Scientist: How can an antibody grip a largely helical surface where greasy side chains lie among acids and bases that are costly to pull out of water? That is the problem posed by this bacterial DUF3572 domain-containing protein.

The target: MDKEIAETRALEILTWLLSEDDLIQVFMGTTGASRDDIRSNALNHNFLISILDFVLMDDSWVLSCSKFIDTDPSQIKMIRLSLDGGEEVNWT

The starting Fv: VH: QITLKESGPTLVKPTQTLTLTCSFSGFSLFSDGTSDGWIRQPPGKALEWLALITHDIPLPHTTSLKTRLTISKDTSKNQVVLTMTNMDPVDTATYYCARLDIKNKRMRNGPDIWGQGTTVTVSS VL: ELVLTQPPSVSAAPGQKVTISCSGSSSDVGFSYVSWYQQLPGTAPKLLIYDANKRPSGIPDRFSGSKSGTSATLGITGLQTGDEADYYCGTKGPSSIFLVFGGGTELTVL

The two are predicted to dock like this:
């Protein structure tokens, strides 16, 4: 996936997360991100990766998110991997 | 019942910074998880999104305009503010503020409420 | 780069039916979430149709929407002189978090 498209899809996921009143609070509690951190880092790819990693923790969140942005649920992981610094590093 | 009204200068010179304010009435920006934003329409041309803010988190245009745009929200004043730097004659347009109810209409739906618009001319 | 193409103008007599088309430049675009807007002369756009075929409260059922492939259609029956306006379609492409709008269609009621 092109990095510009992946950035766009990640921003759509952020918009979804912000509209989920309960989930945004869980995200902030789980990651330690403050509201100011979200505001300051919305275009930062490492921060967008942390959003994707949060959503990927739960299959029901992946399904809800993918329905909101109208994509196949498998694309959520692909978005994460396509962001700058998003590829997995393996020691095997 | 719910209205949005744009205010700001109607004439700016090239290179100047445009600041537009959208005032909401009949509804509190705090009461719903809504997205608010700005759309422009050059004379005789298509509508173009400029910026979006969800709660108090700005999601500016991700392409050519992102470095020129700043959007902010003041829920205590029921206002959304757009700042656009380095204005050029091609930026001459009618500027609308708009609201999306993203909880009830998916992200791919457009705004459900628009302001009346303000025409901004960029000329020497 | 999603482009939405609409006919520049359509016309029909009062009481008749008209359709306005909206075609996408790419097969990657689903019109499941296409919106339609009415812009009366000198006014801001107003939402007519969302999710391809749903009407907001207060929109009469003579306004209808449909989709097929890379195309969407706005239907207006029982045309009234108050329906003279510009009509825009909008949907999201893959490269923007914002809607892309069509160029608009001018409806004249003769």
């Amino acid at each position: 996936m092109d990095k510009e498209i992946a950035e766009t899809r990640a921003l759509e996921i952020l918009t979804w997360l912000l509209s989920e009143d309960d989930l945004i609070q869980v995200f902030m509690g789980t990651t330690g991100a403050s509201r100011d951190d979200i505001r300051s880092n919305a275009l930062n790819h490492n921060f967008l990766i942390s959003i994707l990693d949060f959503v990927l923790m739960d299959d029901s969140w992946v399904l809800s998110c993918s329905k909101f942005i109208d994509t196949d649920p498998s694309q959520i992981k692909m978005i994460r991997l396509s962001l700058d610094g998003g590829e997995e590093v393996n020691w095997t | 019942q719910i209205t949005l009204k744009e205010s700001g200068p109607t004439l700016v010179k090239p290179t100047q910074t445009l600041t537009l304010t959208c005032s909401f009435s009949g509804f509190s920006l705090f009461s719903d998880g809504t997205s608010d934003g700005w759309i422009r329409q050059p004379p005789g041309k298509a509508l173009e999104w400029l910026a979006l803010i969800t709660h108090d988190i700005p999601l500016p245009h991700t392409t050519s305009l992102k470095t020129r745009l700043t959007i902010s929200k003041d829920t205590s004043k029921n206002q959304v503010v757009l700042t656009m730097t380095n204005m050029d004659p091609v930026d001459t347009a009618t500027y609308y503020c708009a609201r999306l109810d993203i909880k009830n209409k998916r992200m791919r739906n457009g705004p459900d409420i628009w302001g009346q618009g303000t025409t901004v001319t960029v000329s020497s | 780069e999603l482009v939405l193409t609409q006919p520049p103008s359509v016309s029909a007599a009062p009481g008749q039916k008209v359709t306005i088309s909206c075609s996408g430049s790419s097969s990657d675009v689903g019109f499941s979430y296409v919106s339609w807007y009415q812009q009366l002369p000198g006014t801001a756009p107003k939402l007519l149709i969302y999710d391809a075929n749903k009407r907001p409260s207060g929109i009469p059922d003579r306004f209808s929407g449909s989709k097929s492939g890379t195309s969407a259609t706005l239907g207006i029956t029982g045309l009234q002189t108050g329906d003279e306006a510009d009509y825009y379609c909008g949907t999201k492409g893959p490269s923007s978090i914002f809607l892309v709008f069509g160029g608009g269609t001018e409806l004249t009621v003769l």

Colleague: The structures and binding effects are all model predictions, so experiments might disagree. Numbering is sequential along each chain. Antibody residues carry VH or VL, and all others belong to the target.

Scientist: VH Met107, in CDR-H3, rests against Glu12, Thr15 and Phe68. Does VH Met107 to His make a better binder?

Colleague: No, the two are predicted to be on par. Histidine keeps only the Phe68 contact, while VH Arg108 gains a hydrogen bond to that residue's backbone, perhaps compensating.

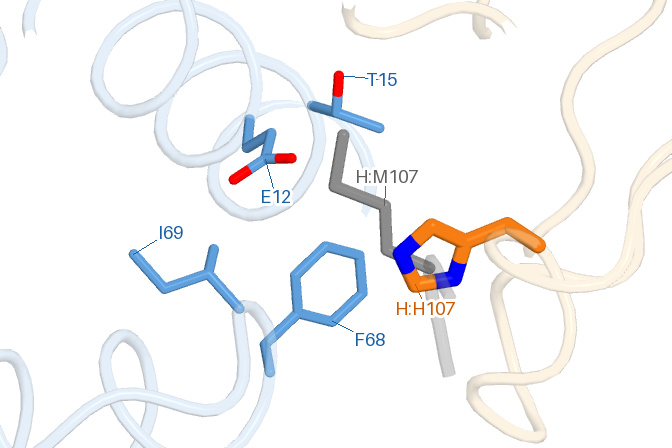
VH Met107 to His, with the old side chain gray, the new one orange, and target Glu12, Thr15 and Phe68 blue. Each close-up shows one of several predicted models, with close polar atoms joined by dashes; the text counts only contacts that most of the models share.

Scientist: VL Tyr33, in CDR-L1, lies against Asp70. Is VL Tyr33 to Glu worth keeping?

Colleague: Not especially; modelled binding barely changes. Glutamate puts a negative charge near Asp70, apparently at little cost.

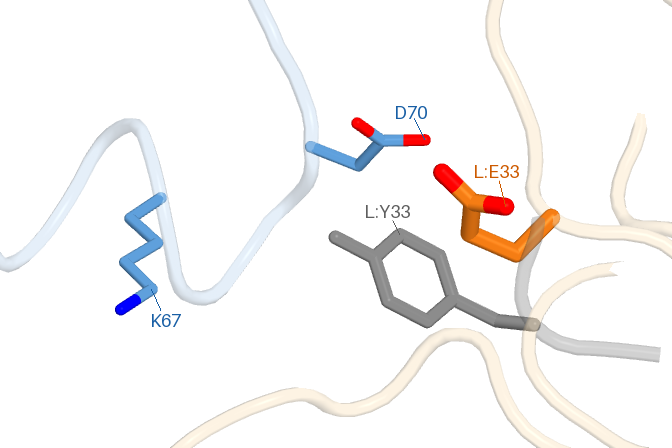
VL Tyr33 to Glu beside target Lys67 and Asp70.

Scientist: VH Lys103, in CDR-H3, grazes Ser19. Is VH Lys103 to Ser worse?

Colleague: No, it is predicted to be equivalent. Serine makes no lasting contact, though VH Lys105 gains a salt bridge to Glu20 and VH Met107 a backbone hydrogen bond to Phe68.

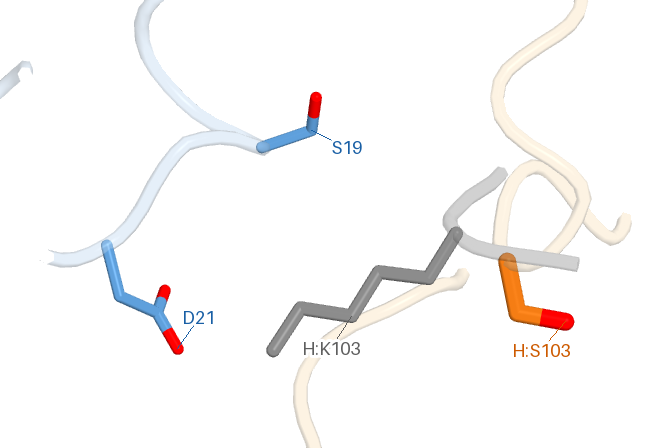
VH Lys103 to Ser with target Ser19 and Asp21.

Scientist: VH Asp56, in CDR-H2, forms salt bridges with Arg35 and Arg39, plus a backbone hydrogen bond to Arg39. Does VH Asp56 to Asn hurt or help?

Colleague: Neither, by prediction. Asparagine only brushes Arg39, VH Met107 leaves Glu12, and VH His55 gains a hydrogen bond to Ser19. The charge seems dispensable here.

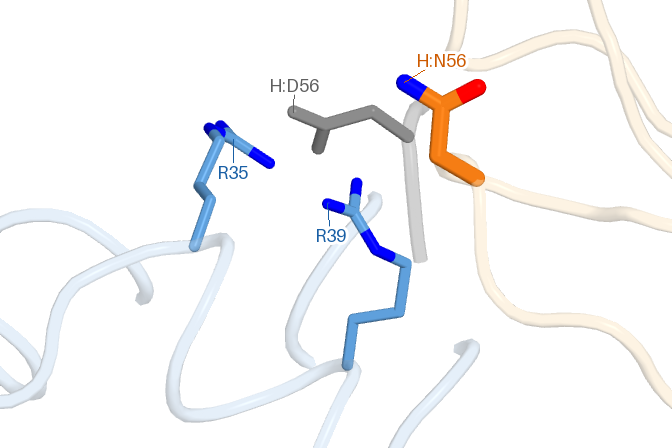
VH Asp56 to Asn beside target Arg35 and Arg39.

Scientist: VL Ile97, in CDR-L3, touches Thr8. Is binding stronger or weaker with VL Ile97 to Asp?

Colleague: About equal, as computed. Aspartate still meets Thr8, so that contact may not need a greasy partner. VH His55 also bonds to Ser19, and VH Lys105 pairs with Glu20.

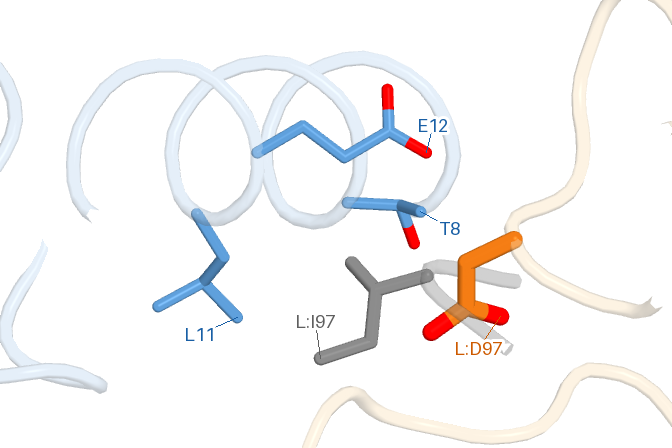
VL Ile97 to Asp near target Thr8, Leu11 and Glu12.

Scientist: VH Leu59, in CDR-H2, sits on Thr15. Does VH Leu59 to Ile improve, impair or maintain binding?

Colleague: It is expected to maintain it. Isoleucine scarcely reaches Thr15 and VH Met107 loses Glu12, suggesting neither contact is decisive.

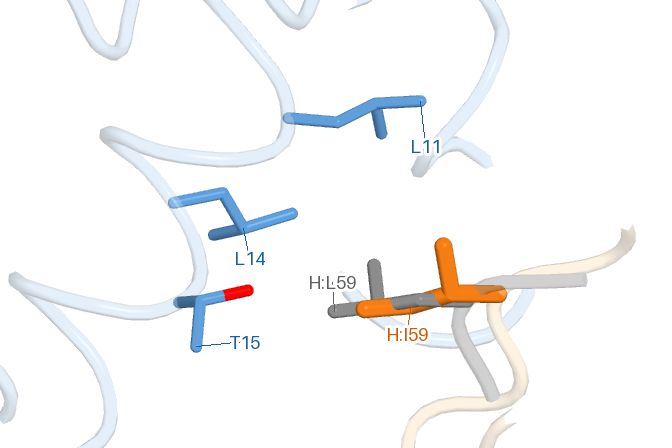
VH Leu59 to Ile near target Leu11, Leu14 and Thr15.

Scientist: VH Arg108, in CDR-H3, touches Asp70 but lies near the like-charged Arg9. Is VH Arg108 to Asn better?

Colleague: No, the predictions are level. Asparagine holds no steady contact, so lost packing and relieved repulsion may cancel. VH Met107 gains the backbone bond to Phe68.

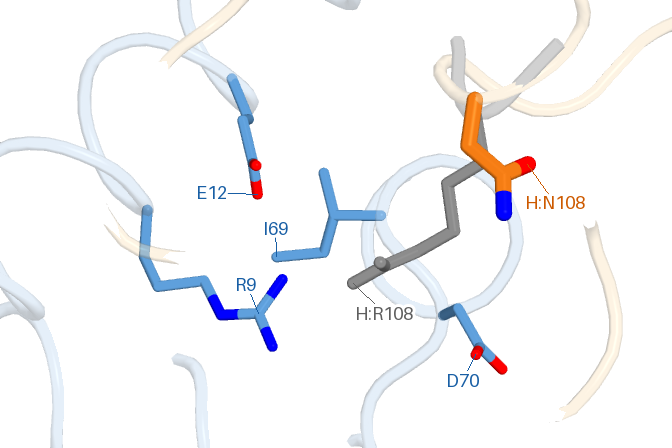
VH Arg108 to Asn with target Arg9, Glu12 and Asp70.

Scientist: VH Met107 still spans Glu12, Thr15 and Phe68. Is VH Met107 to Arg worth adopting?

Colleague: Not especially; predicted binding hardly moves. A hydrogen bond to Thr15 replaces the packing, and VH Asp56 loses its salt bridge to Arg39, apparently an even trade. The starting design remains the current lead.

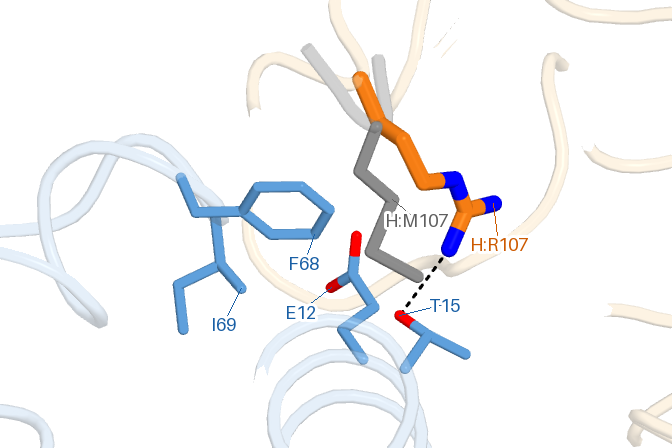
VH Met107 to Arg beside target Glu12, Thr15 and Phe68.

Scientist: VH Ile102, in CDR-H3, contacts Ser19 and Phe68. Is VH Ile102 to Tyr worse?

Colleague: No, it is predicted to be better, and becomes the current lead. Tyrosine lies against Thr15 and Phe68, and its ring probably fills the space better. The VH Lys105 salt bridge and VH Met107 backbone bond appear too, but both also occur in a mutant that gains nothing.

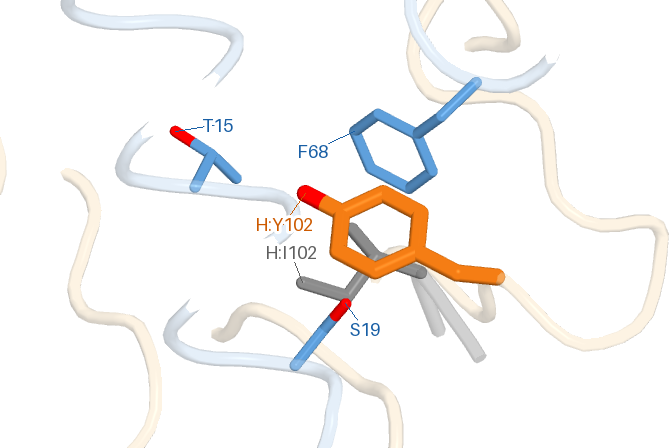
VH Ile102 to Tyr beside target Thr15, Ser19 and Phe68.

Scientist: VH Ile57, in CDR-H2, nestles among Leu18, Arg35, Ile38 and Arg39. Does VH Ile57 to Asp hurt or help?

Colleague: It hurts predicted binding badly. Aspartate keeps Leu18 and forms a salt bridge with Arg35, but leaves Ile38 and Arg39, while VH Asp56 loses its salt bridges. Despite new contacts elsewhere, putting a charge in this greasy patch is probably expensive.

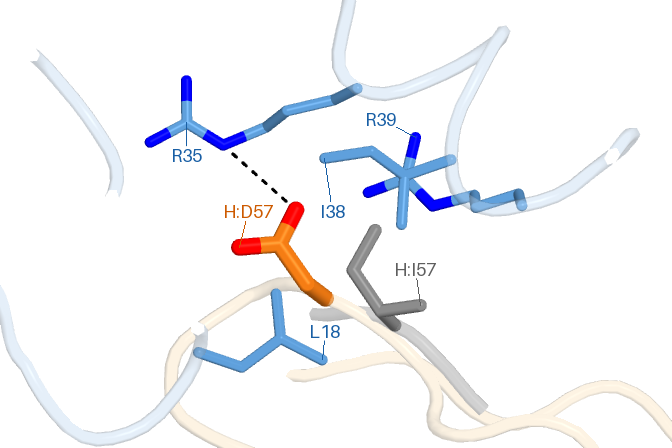
VH Ile57 to Asp among target Leu18, Arg35, Ile38 and Arg39.

Scientist: Nearby, VH His55 skims Leu18, Asp21 and Arg35. Stronger or weaker with VH His55 to Tyr?

Colleague: Stronger in the model, so this mutation joins the current lead. Tyrosine presses against Leu18, Ile24 and Arg35 and hydrogen-bonds to Gln25 and Arg35. Its longer reach and polar tip seem to suit this mixed surface.

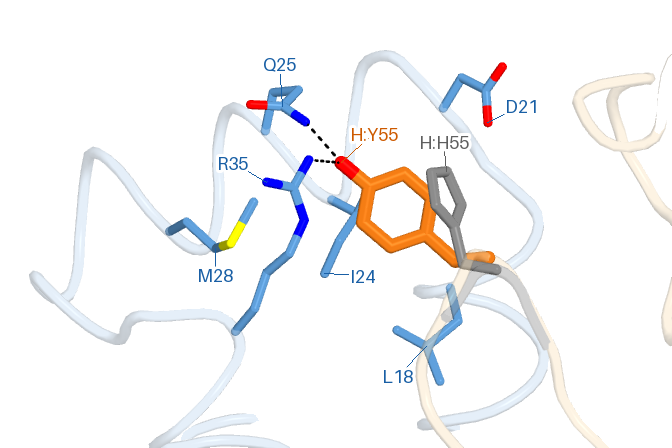
VH His55 to Tyr near target Leu18, Ile24, Gln25 and Arg35.

Scientist: VH Met107 now has its backbone bond to Phe68 as well as its original packing. How does VH Met107 to Phe affect binding?

Colleague: It is expected to impair it. Phenylalanine keeps all the same contacts, so they do not explain the decline.

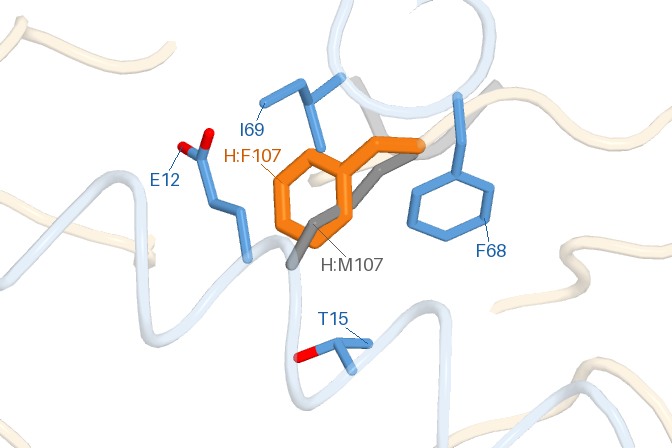
VH Met107 to Phe beside target Glu12, Thr15 and Phe68.

Scientist: VH Gly33, in CDR-H1, just reaches Ser19. Does VH Gly33 to His beat the current lead?

Colleague: No, they are computed to be on par. Histidine also only grazes Ser19, and VH Leu59 loses Thr15. The added ring seems to find little to hold.

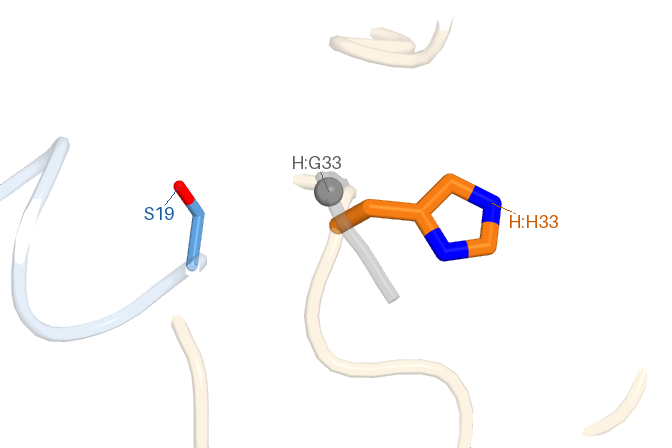
VH Gly33 to His near target Ser19.

Scientist: VH Asp56 still pairs with Arg35 and Arg39. Is VH Asp56 to Trp worth keeping?

Colleague: No, predicted binding declines sharply. Tryptophan meets Leu18, Ile38 and Arg39, but the antibody shifts, pulling VH Thr54 off Leu18 and Ser19 and VH Tyr55 off Ile24 as other contacts form. Since asparagine is tolerated, bulk is a likelier cause than lost charge.

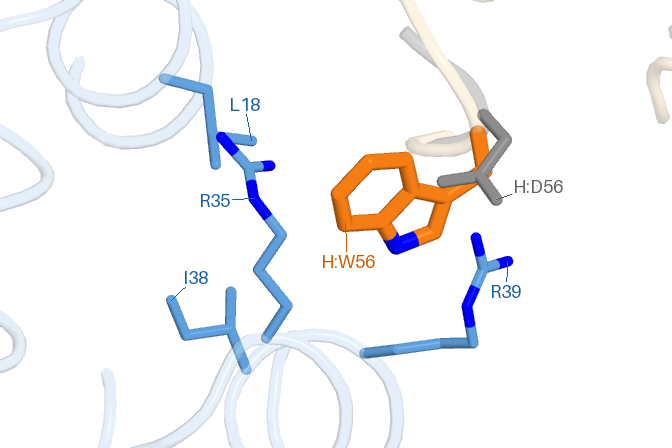
VH Asp56 to Trp near target Leu18, Arg35, Ile38 and Arg39, with the old binder laid onto the new pose.

Scientist: VH Ser35, in CDR-H1, lightly touches Thr15. Is VH Ser35 to Gly worse?

Colleague: Yes, it is predicted to be worse. Glycine has no steady contact, VH Thr54 loses Ser19, and VH Tyr55 loses Ile24. The serine may help position CDR-H2.

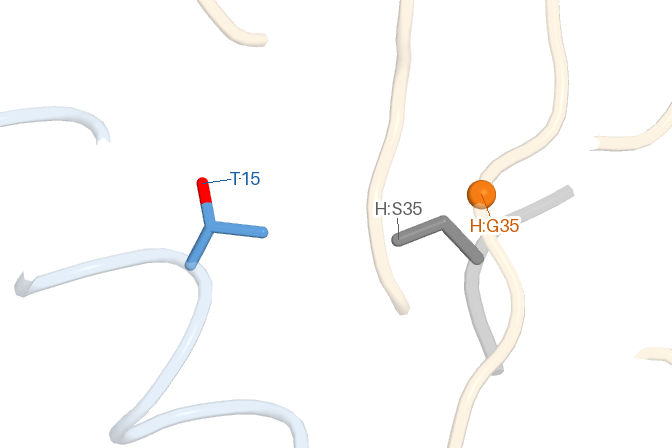
VH Ser35 to Gly near target Thr15.

Scientist: VL Ser96, in CDR-L3, brushes Thr8. Does VL Ser96 to Asp hurt or help?

Colleague: It hurts greatly in the prediction. Aspartate grazes Thr8 and Glu12. Repulsion from Glu12 is plausible, though such faint contacts hardly explain so large a loss.

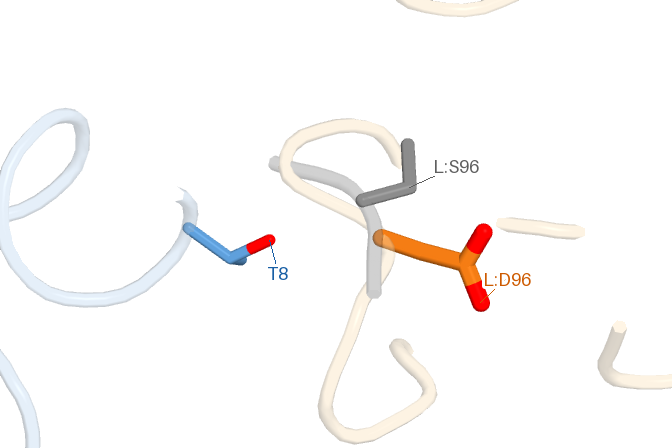
VL Ser96 to Asp near target Thr8.

Scientist: Its neighbour VL Ser95 makes a backbone hydrogen bond to Thr8. Stronger or weaker with VL Ser95 to Thr?

Colleague: Stronger, as modelled, and the current lead takes it on. Threonine keeps that bond and adds packing against Glu4, probably through its extra methyl group.

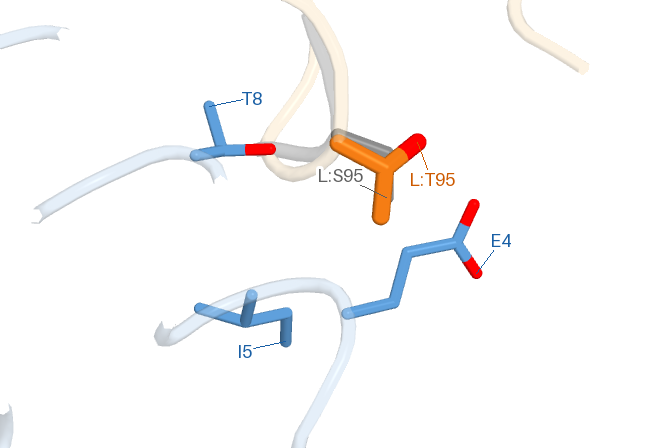
VL Ser95 to Thr beside target Glu4, Ile5 and Thr8.

Scientist: VH Arg106, in CDR-H3, lies along Lys67 and forms a salt bridge with Asp70. Does VH Arg106 to Ser improve, impair or maintain binding?

Colleague: It is expected to impair it. Serine loses both partners. VH Tyr102 also leaves Ser19, VH Lys105 loses its salt bridge and VH Met107 its backbone bond, suggesting that arginine steadies the loop.

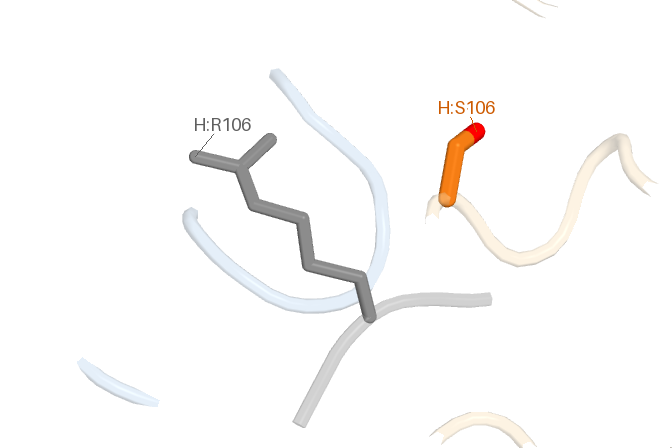
VH Arg106 to Ser, with the old binder laid onto the new pose and no target residue close enough to draw.

Scientist: Which design comes out best overall?

Colleague: The one combining VH Ile102 to Tyr, VH His55 to Tyr and VL Ser95 to Thr. It is predicted to bind far better than the start, with a confidently modelled interface.

Its sequence: VH: QITLKESGPTLVKPTQTLTLTCSFSGFSLFSDGTSDGWIRQPPGKALEWLALITYDIPLPHTTSLKTRLTISKDTSKNQVVLTMTNMDPVDTATYYCARLDYKNKRMRNGPDIWGQGTTVTVSS VL: ELVLTQPPSVSAAPGQKVTISCSGSSSDVGFSYVSWYQQLPGTAPKLLIYDANKRPSGIPDRFSGSKSGTSATLGITGLQTGDEADYYCGTKGPTSIFLVFGGGTELTVL

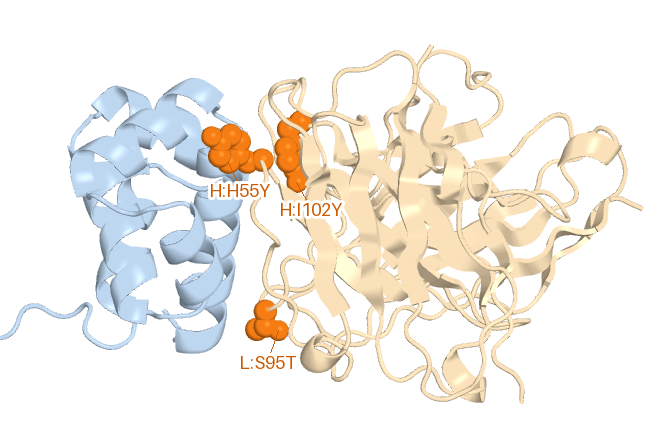
The whole final complex, with the target pale blue, the binder pale orange and side chains that differ from the start as orange spheres.

Scientist: So what does this target want from a binder?

Colleague: The predictions favor close packing with polar groups at the edges. Around Leu18 and Arg35, that means tyrosine at VH 55, a compact residue such as aspartate or asparagine at VH 56, and a hydrophobic one such as isoleucine at VH 57. Around Thr15 and Phe68, they favor tyrosine at VH 102, with VH Arg106 reaching Asp70. Methionine serves at VH 107, where histidine and arginine are also tolerated in the starting design. Threonine at VL 95 extends the interface to Glu4, and VH Ser35 is worth keeping for its apparent supporting role. They argue against aspartate at VH 57 or VL 96, tryptophan at VH 56 and phenylalanine at VH 107.